Substitutions in a minibinder against sigma-70

A tryptophan sits on one helix of this site in sigma-70, the bacterial RNA polymerase subunit that recognizes promoters.

Target sequence: MVRKELEQEFLNQLTSNEDMVHKICNIYASSYEEKQDLKQEIIYQLWRSYPSFRGESKFQTWMYRVALNTALYFNRNKPLLTTDLRNIQIEEDNSLKELKEELQKLYRAIRTLNQIDRAIIFLYLERHGYEEIGNIVGITAKNVGVRIVRIKDKLKQLILNQD

Starting binder, 64 residues: MKISDLEFLRLLIEYRKAKNSGSDSEETEEQKKKIIDFFDEKNAENLKENIKKELKLFKKILKD

Structure prediction before any mutation:
């Protein structure tokens, strides 16, 4: 494959899945500066790893594994400071502002979880099964199931009881 | 200050080289900003719909 064709193929796949990168950054970074740094780190690690990906799994599954591992490593020794309330600099629309605010409440709740539980609930929201989640995060599918029950209960308490 | 898809990867690679060498210049920060702006612009095209979809999933999961 010609190098330019590989680059274009990667970019097409990356831009078709950009939402995943933003979600992971929202989960694992809280400040604007941290989000920028994590974002470029994830994109770089995806590009570096892309030539070795070919033919082994679906692009999205590989992309989750690389991006989450990058985020876990990026975040491994950081303190649990949770609240960066900076607004996203996008065209301001009253309905969009309300949607963003509601979503930020959910991400703040997720960021109270430990690093592994964040990955578990993120992958669950992306509709992965327990076995695949366990394979990605390095625990058994049974353990994933137990943790998901606990995580859902904690998120319900944080979101519904915290006004 | 939009960049093409192929310029994006070149800029990313150049930024990573400068960062690894310890360069902390105005040019290095401009490179990072261009990289982030390129990626954020793609996200902005779908942002509202993506947020709606994500909120729907959260609500479904929290109901059990």
């Amino acid at each position: 494959m010609v190098r330019k064709e590989l680059e274009q193929e990667f970019l097409n796949q990356l831009t078709s899945n950009e939402d995943m990168v933003h979600k992971i950054c929202n989960i694992y970074a809280s400040s604007y500066e941290e989000k920028q740094d994590l974002k470029q780190e994830i994109i770089y690690q995806l590009w570096r790893s892309y030539p070795s990906f070919r033919g082994e799994s679906k692009f999205q599954t590989w992309m989750y594994r690389v991006a989450l591992n990058t985020a876990l490593y990026f975040n491994r020794n950081k303190p649990l400071l949770t609240t960066d309330l900076r607004n996203i600099q996008i065209e301001e629309d009253n309905s969009l502002k309300e949607l963003k605010e509601e979503l930020q409440k959910l991400y703040r709740a997720i960021r109270t979880l430990n690093q592994i539980d964040r990955a578990i609930i993120f992958l669950y929201l992306e509709r992965h099964g327990y076995e695949e989640i366990g394979n990605i995060v390095g625990i058994t599918a049974k353990n994933v199931g137990v943790r998901i029950v606990r995580i859902k209960d904690k998120l319900k308490q944080l979101i519904l009881n915290q006004d | 200050m939009k960049i093409s898809d192929l310029e994006f990867l070149r800029l990313l690679i150049e930024y990573r080289k400068a960062k690894n060498s310890g360069s902390d210049s105005e040019e290095t920060e401009e490179q990072k900003k261009k990289i982030i702006d390129f990626f954020d612009e793609k996200n902005a095209e779908n942002l509202k719909e993506n947020i709606k979809k994500e909120l729907k999933l959260f609500k479904k999961i929290l109901k059990d």

All structures and binding effects here were predicted by computation, and none was measured.

The binder's first helix lay against that tryptophan, W47, and against target L11 and Y44. Its second crossed a polar stretch around target Q36 and K39, and its third followed the target's leucines L99, L103, L125 and L155. Each trial made substitutions in the best binder so far, the working design, and was compared with it.

Trial 1 made K52W, where the lysine had rested against target L99. Predicted binding seemed stronger than for the starting design, and the substitution was kept. The tryptophan also met L99, perhaps covering it better with its broad ring, while binder R10 and R16 gained salt bridges to target E7 and D37.

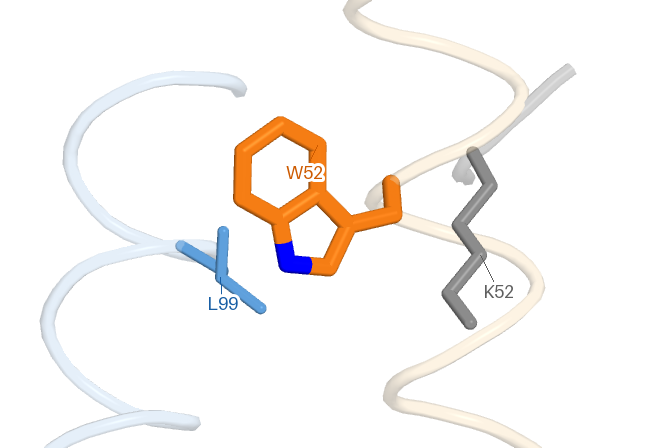
K52W beside target L99, with the old side chain gray, the new one orange and target residues blue. In every panel, a dashed line is a polar contact in that particular model; some don't hold up in repeat predictions, and the text doesn't count them.

Trial 2, L9P+L62Q, replaced one leucine touching target E7, F10 and L11 and another touching target L155. Much of the predicted affinity was lost, and the pair was dropped. The variant could not be placed reliably. Proline probably disrupted the first helix, and glutamine may have suited a leucine neighbour poorly, but their effects were not separated.

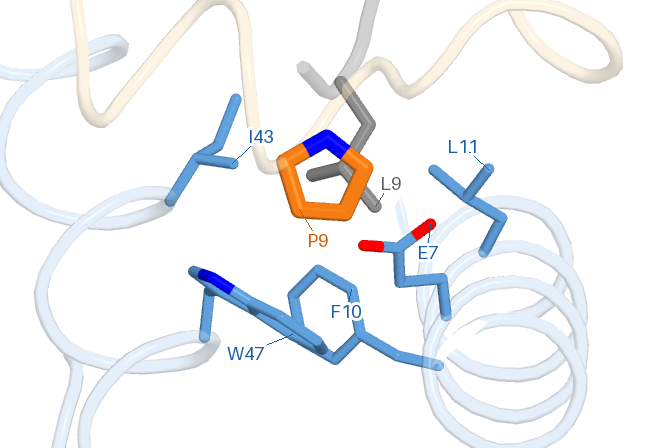
L9P among target E7, F10, L11, I43 and W47.

Trial 3 was L6N+I35N. The leucine had contacted target K4, E7 and L11, and the isoleucine target Q40. The modelled interaction weakened greatly, and the working design stood. Again no dependable pose emerged. Asparagine is polar and a poor helix former, so either substitution might have cost packing or stability.

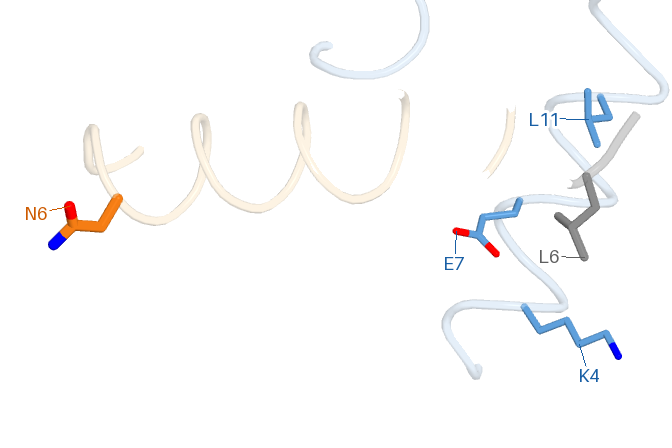
L6N, overlaid on the earlier pose, near target K4, E7 and L11.

In trial 4, I36D+D64N, the isoleucine had lain against target Y32 and Q36, while the terminal aspartate grazed target K152. Computed binding appeared far stronger, and this became the working design. Binder D36 hydrogen-bonded to target Q36 despite the like charge of target E33 nearby, and binder N64 made a backbone hydrogen bond with target K156. Either bond may have helped.

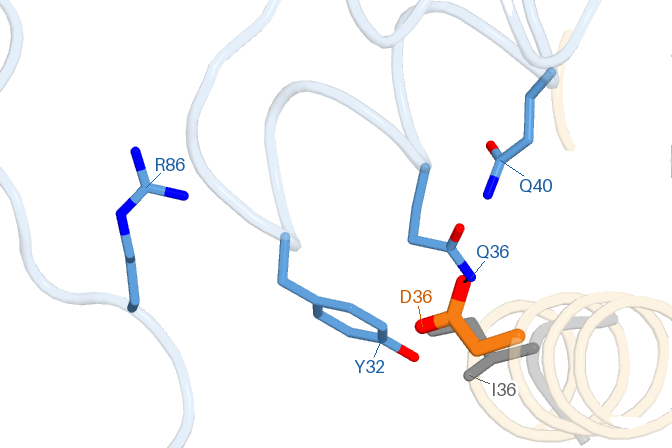
I36D with target Y32, Q36, Q40 and R86.

Trial 5, L9I+L47R+L57M, altered the leucine on target E7, F10 and L11, plus two that brushed target L96 and K100, and L125 and R127, respectively. Predicted affinity fell sharply, so none was kept. Binder I9 retained only target L11, R47 sat near the like charge of target K100, and M57 reached target K23 and L125. Poorer packing by the branched isoleucine and charge repulsion were both plausible causes.

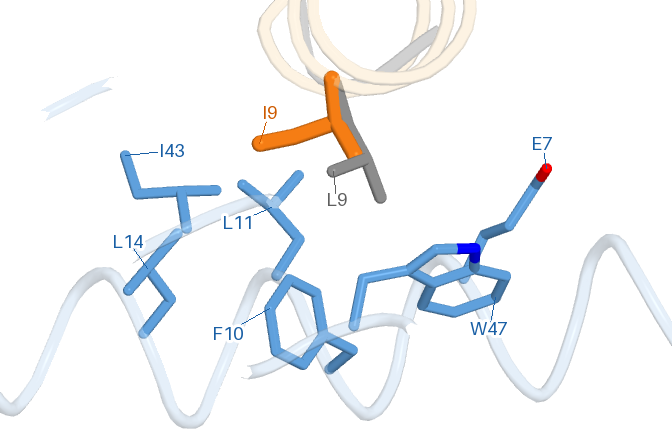
L9I among target E7, F10, L11 and W47.

Trial 6 made D5E+I61Y, where the aspartate had touched target L11 and the isoleucine target Y124 and L125. The modelled interaction lost much of its strength, and the variant was discarded. Those contacts survived, and the tyrosine added target R127 and a backbone hydrogen bond with target K152. However, binder K48 left target S95 and L99, and F58 left target I110, so the bulky ring may have displaced the third helix.

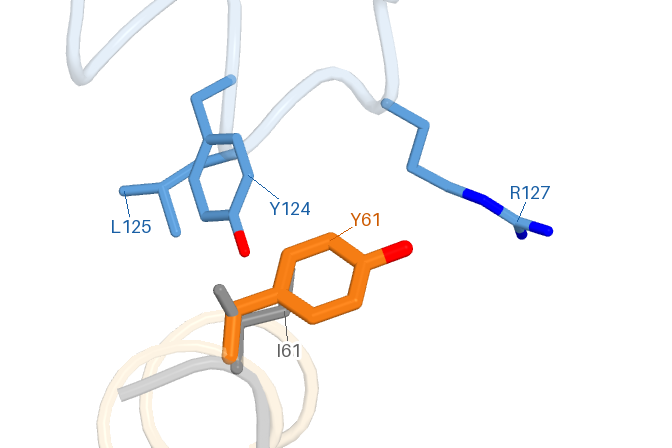
I61Y beside target Y124, L125 and R127.

Trial 7 was N43E+L62I+K63L. Binder N43 and K63 had only skimmed target H22 and K156, while L62 met target K152 and L155 and made a backbone hydrogen bond with K156. Predicted affinity rose, and all three were carried forward. E43 formed a salt bridge with target K39, I62 nestled among target I121, Y124, L125 and L155, and L63 lay along target K156. Charge pairing and fuller hydrophobic burial could both have contributed.

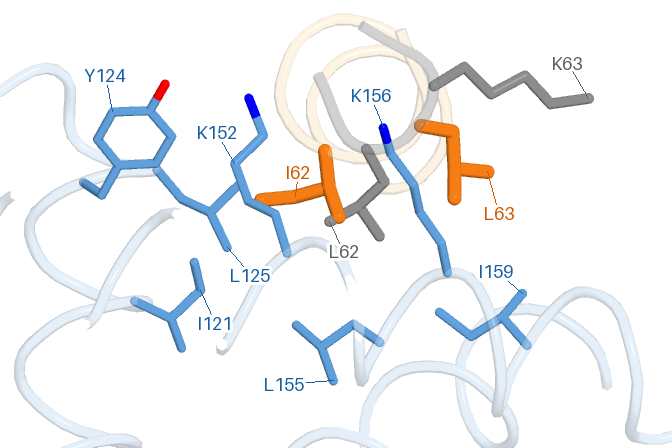
L62I+K63L among target I121, Y124, L125, L155 and K156.

In trial 8, E54I+L55I+I61K, the glutamate had touched target K23 and L103 and hydrogen-bonded to Y107. The leucine had met target L99, E102, L103 and L106, and the isoleucine target Y124, L125, R127 and K152. Computed binding seemed level with the working design, which stayed. The contacts with target Y107 and R127 disappeared, but most packing persisted, which perhaps sufficed.

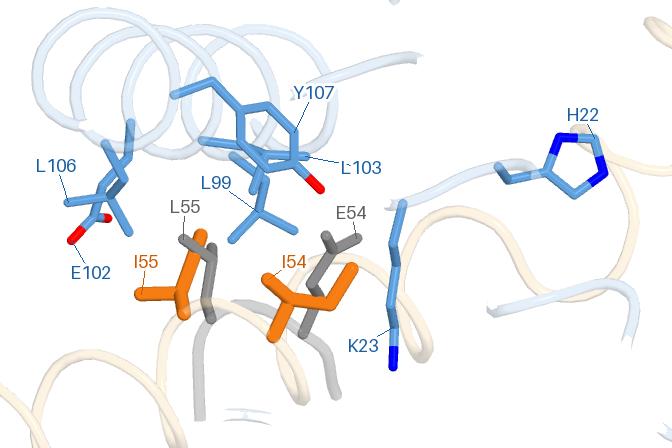
E54I+L55I with target K23, L99, E102, L103, L106 and Y107.

Trial 9, D5S+F8Y+K17R, changed the aspartate on target L11 and two residues lightly touching target I43 and Y44. Affinity was predicted to drop, and the set was rejected. S5 still met target L11, Y8 had no stable partner, and R17 lay on target Y44 near the like charge of target R3. That repulsion may have hurt, as may the lost contacts of binder L9 with target L11 and binder E43 with target K39.

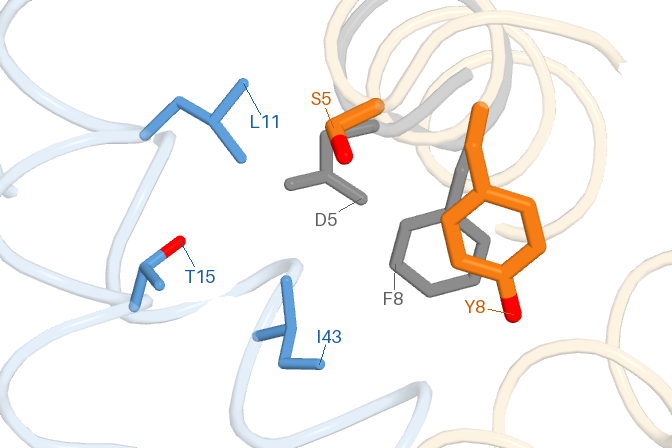
D5S+F8Y near target L11, T15 and I43.

Trial 10 was R16M+D36N+I61K. The arginine had formed salt bridges with target D37 and E41, hydrogen-bonded to Q40 and leaned on Y44. Binder D36 had bonded to target Q36, and I61 sat against target Y124, L125 and R127. The modelled interaction roughly kept its strength, and nothing was adopted. M16 gave up the salt bridges but still covered target Q40, E41 and Y44, N36 hydrogen-bonded with target Q36 and Q40, and K61 held target Y124 and L125. Retained packing and the added bonding may have offset the losses.

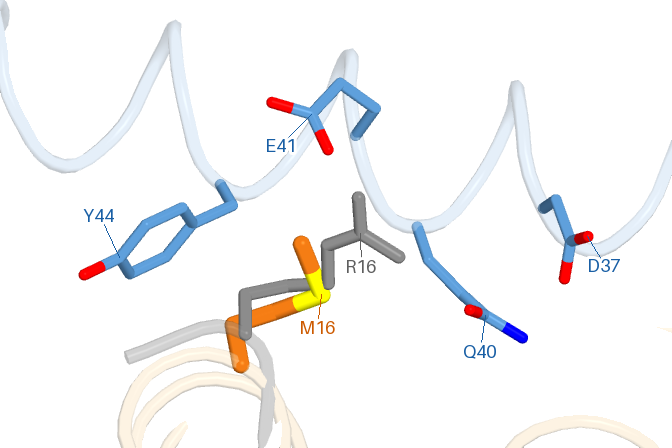
R16M with target D37, Q40, E41 and Y44.

Trial 11 made I61E alone, at the isoleucine against target Y124, L125 and R127. Predicted binding looked weaker, so isoleucine stayed. The glutamate hydrogen-bonded to target Y124 and formed a salt bridge with K152, but left L125 and R127, while binder K48 lost its salt bridge to target D93. A carboxylate probably suited this partly nonpolar patch less well than lysine's longer hydrocarbon stem.

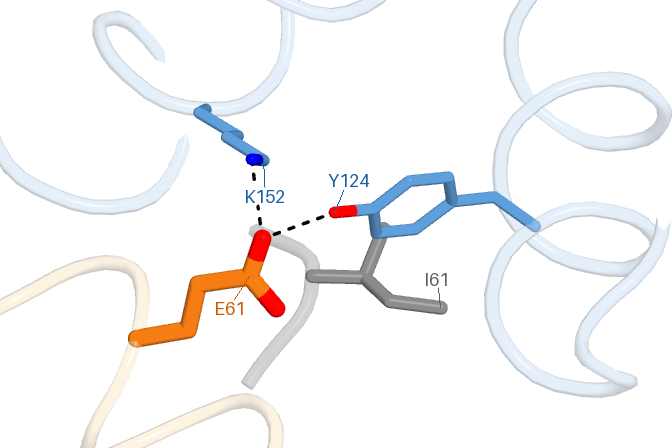
I61E near target Y124 and K152, with the old binder overlaid on the new pose.

Trial 12, R16Y, returned to the arginine spanning target D37, Q40, E41 and Y44. Predicted affinity was neither appreciably gained nor lost, and arginine remained. The tyrosine contacted the latter three and hydrogen-bonded to E41, while binder K32 picked up target D37. As with methionine, this suggested that a large side chain could serve here without a charge.

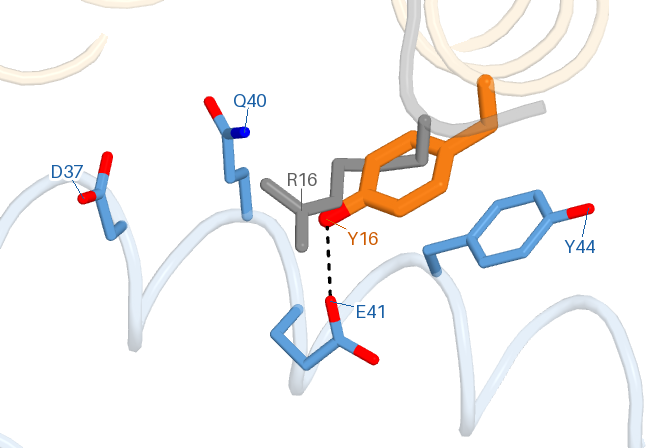
R16Y with target D37, Q40, E41 and Y44.

Trial 13 was D36E+F39M+E54T. The aspartate had bonded to target Q36, the phenylalanine covered target Q36, K39, Q40 and I43, and the glutamate met target K23, L103 and Y107. The computed interaction held about the same strength, leaving the working design unchanged. E36 touched target Q36 without a hydrogen bond, M39 lost target I43, and T54 kept only target L103. The contacts did not explain why so little was lost overall.

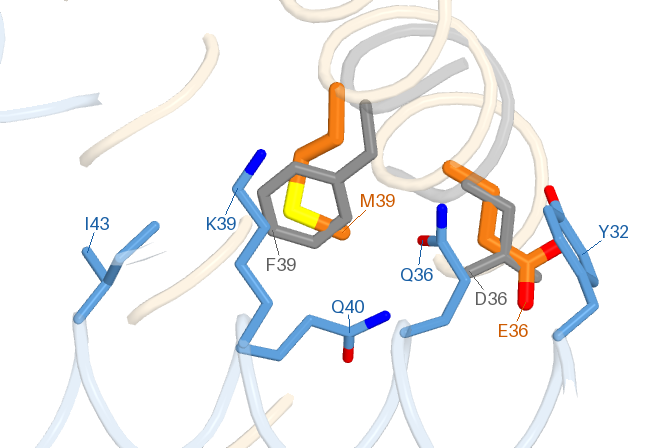
D36E+F39M along target Y32, Q36, K39, Q40 and I43.

Trial 14 made F38Y, at a residue with no lasting target contact. Predicted binding seemed level, and phenylalanine stayed. The tyrosine found no steady partner either, so its hydroxyl presumably added nothing to the interface.

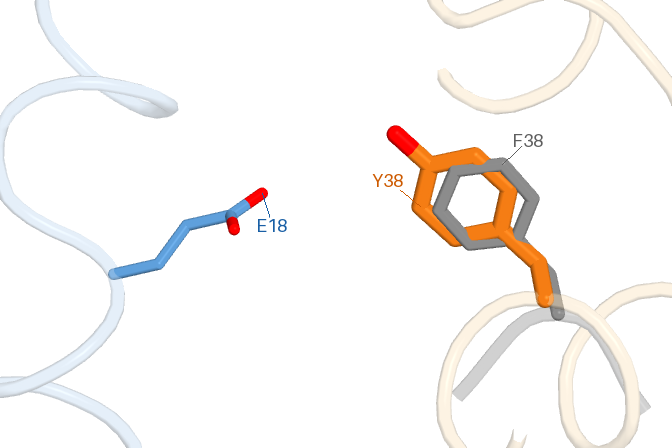
F38Y shown with target E18.

Trial 15, D5A, shortened the aspartate resting on target L11. Expected affinity was essentially unchanged, and the substitution was not kept. Alanine still reached L11, suggesting that the carboxylate was dispensable and that the accompanying substitutions may have driven the losses in trials 6 and 9.

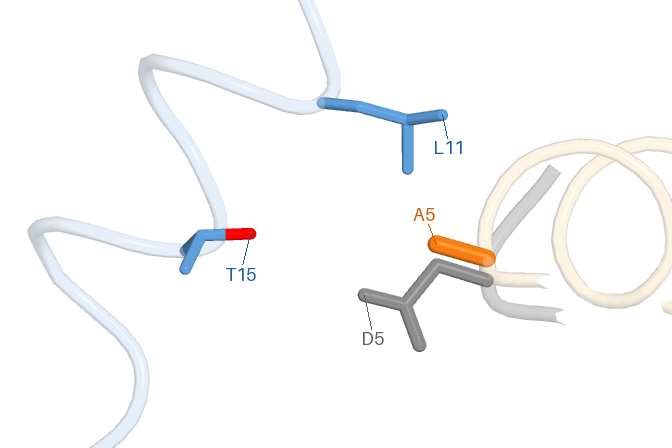
D5A beside target L11 and T15.

In trial 16, Y15R+F39W+I61V, the tyrosine had touched target Q40, the phenylalanine target Q36, K39, Q40 and I43, and the isoleucine target Y124, L125 and R127. The modelled interaction lost strength, and the variant was set aside. R15 hydrogen-bonded to target Q40, W39 exchanged target Q36 and Q40 for H22, and V61 lost target R127. Binder R16 also let go of target D37 and Q40, perhaps through competition with the adjacent arginine, though no single cause was isolated.

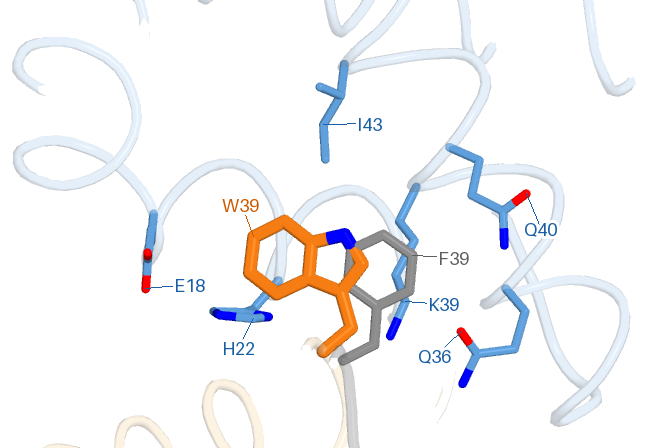
F39W among target H22, Q36, K39, Q40 and I43.

The best design was the one from trial 7, carrying I36D+N43E+K52W+L62I+K63L+D64N. It was predicted to bind far more strongly than the start, with a confidently modelled interface.

Final sequence: MKISDLEFLRLLIEYRKAKNSGSDSEETEEQKKKIDDFFDEKEAENLKENIWKELKLFKKIILN

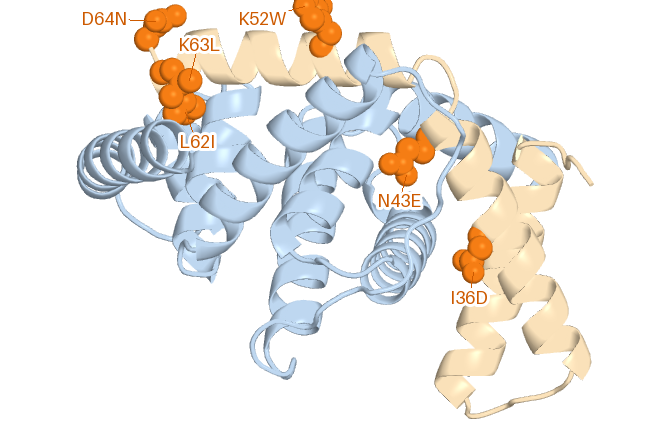
The final complex, with the target pale blue, the binder pale orange and side chains differing from the start as orange spheres.

The predictions favored hydrophobic packing on either side of a polar middle. On the binder's first helix, that meant leucines at 6 and 9 against target L11. On the third, I51, L55, F58, I61 and I62 lined the target's leucine-rich surface, and tryptophan at 52 was the only gain traced to a single substitution. The second helix did well with a polar residue at 36 facing target Q36 and glutamate at 43 facing target K39, although both arrived with other changes. Binder position 16 accepted arginine, methionine or tyrosine, all large enough to reach target Y44.

The predictions disfavored glutamate at binder position 61, despite its new salt bridge. Less certainly, because they came in combinations, they also argued against replacing binder L6 or L9, putting proline in the first helix, placing tyrosine at 61, and adding arginine beside target R3 or K100.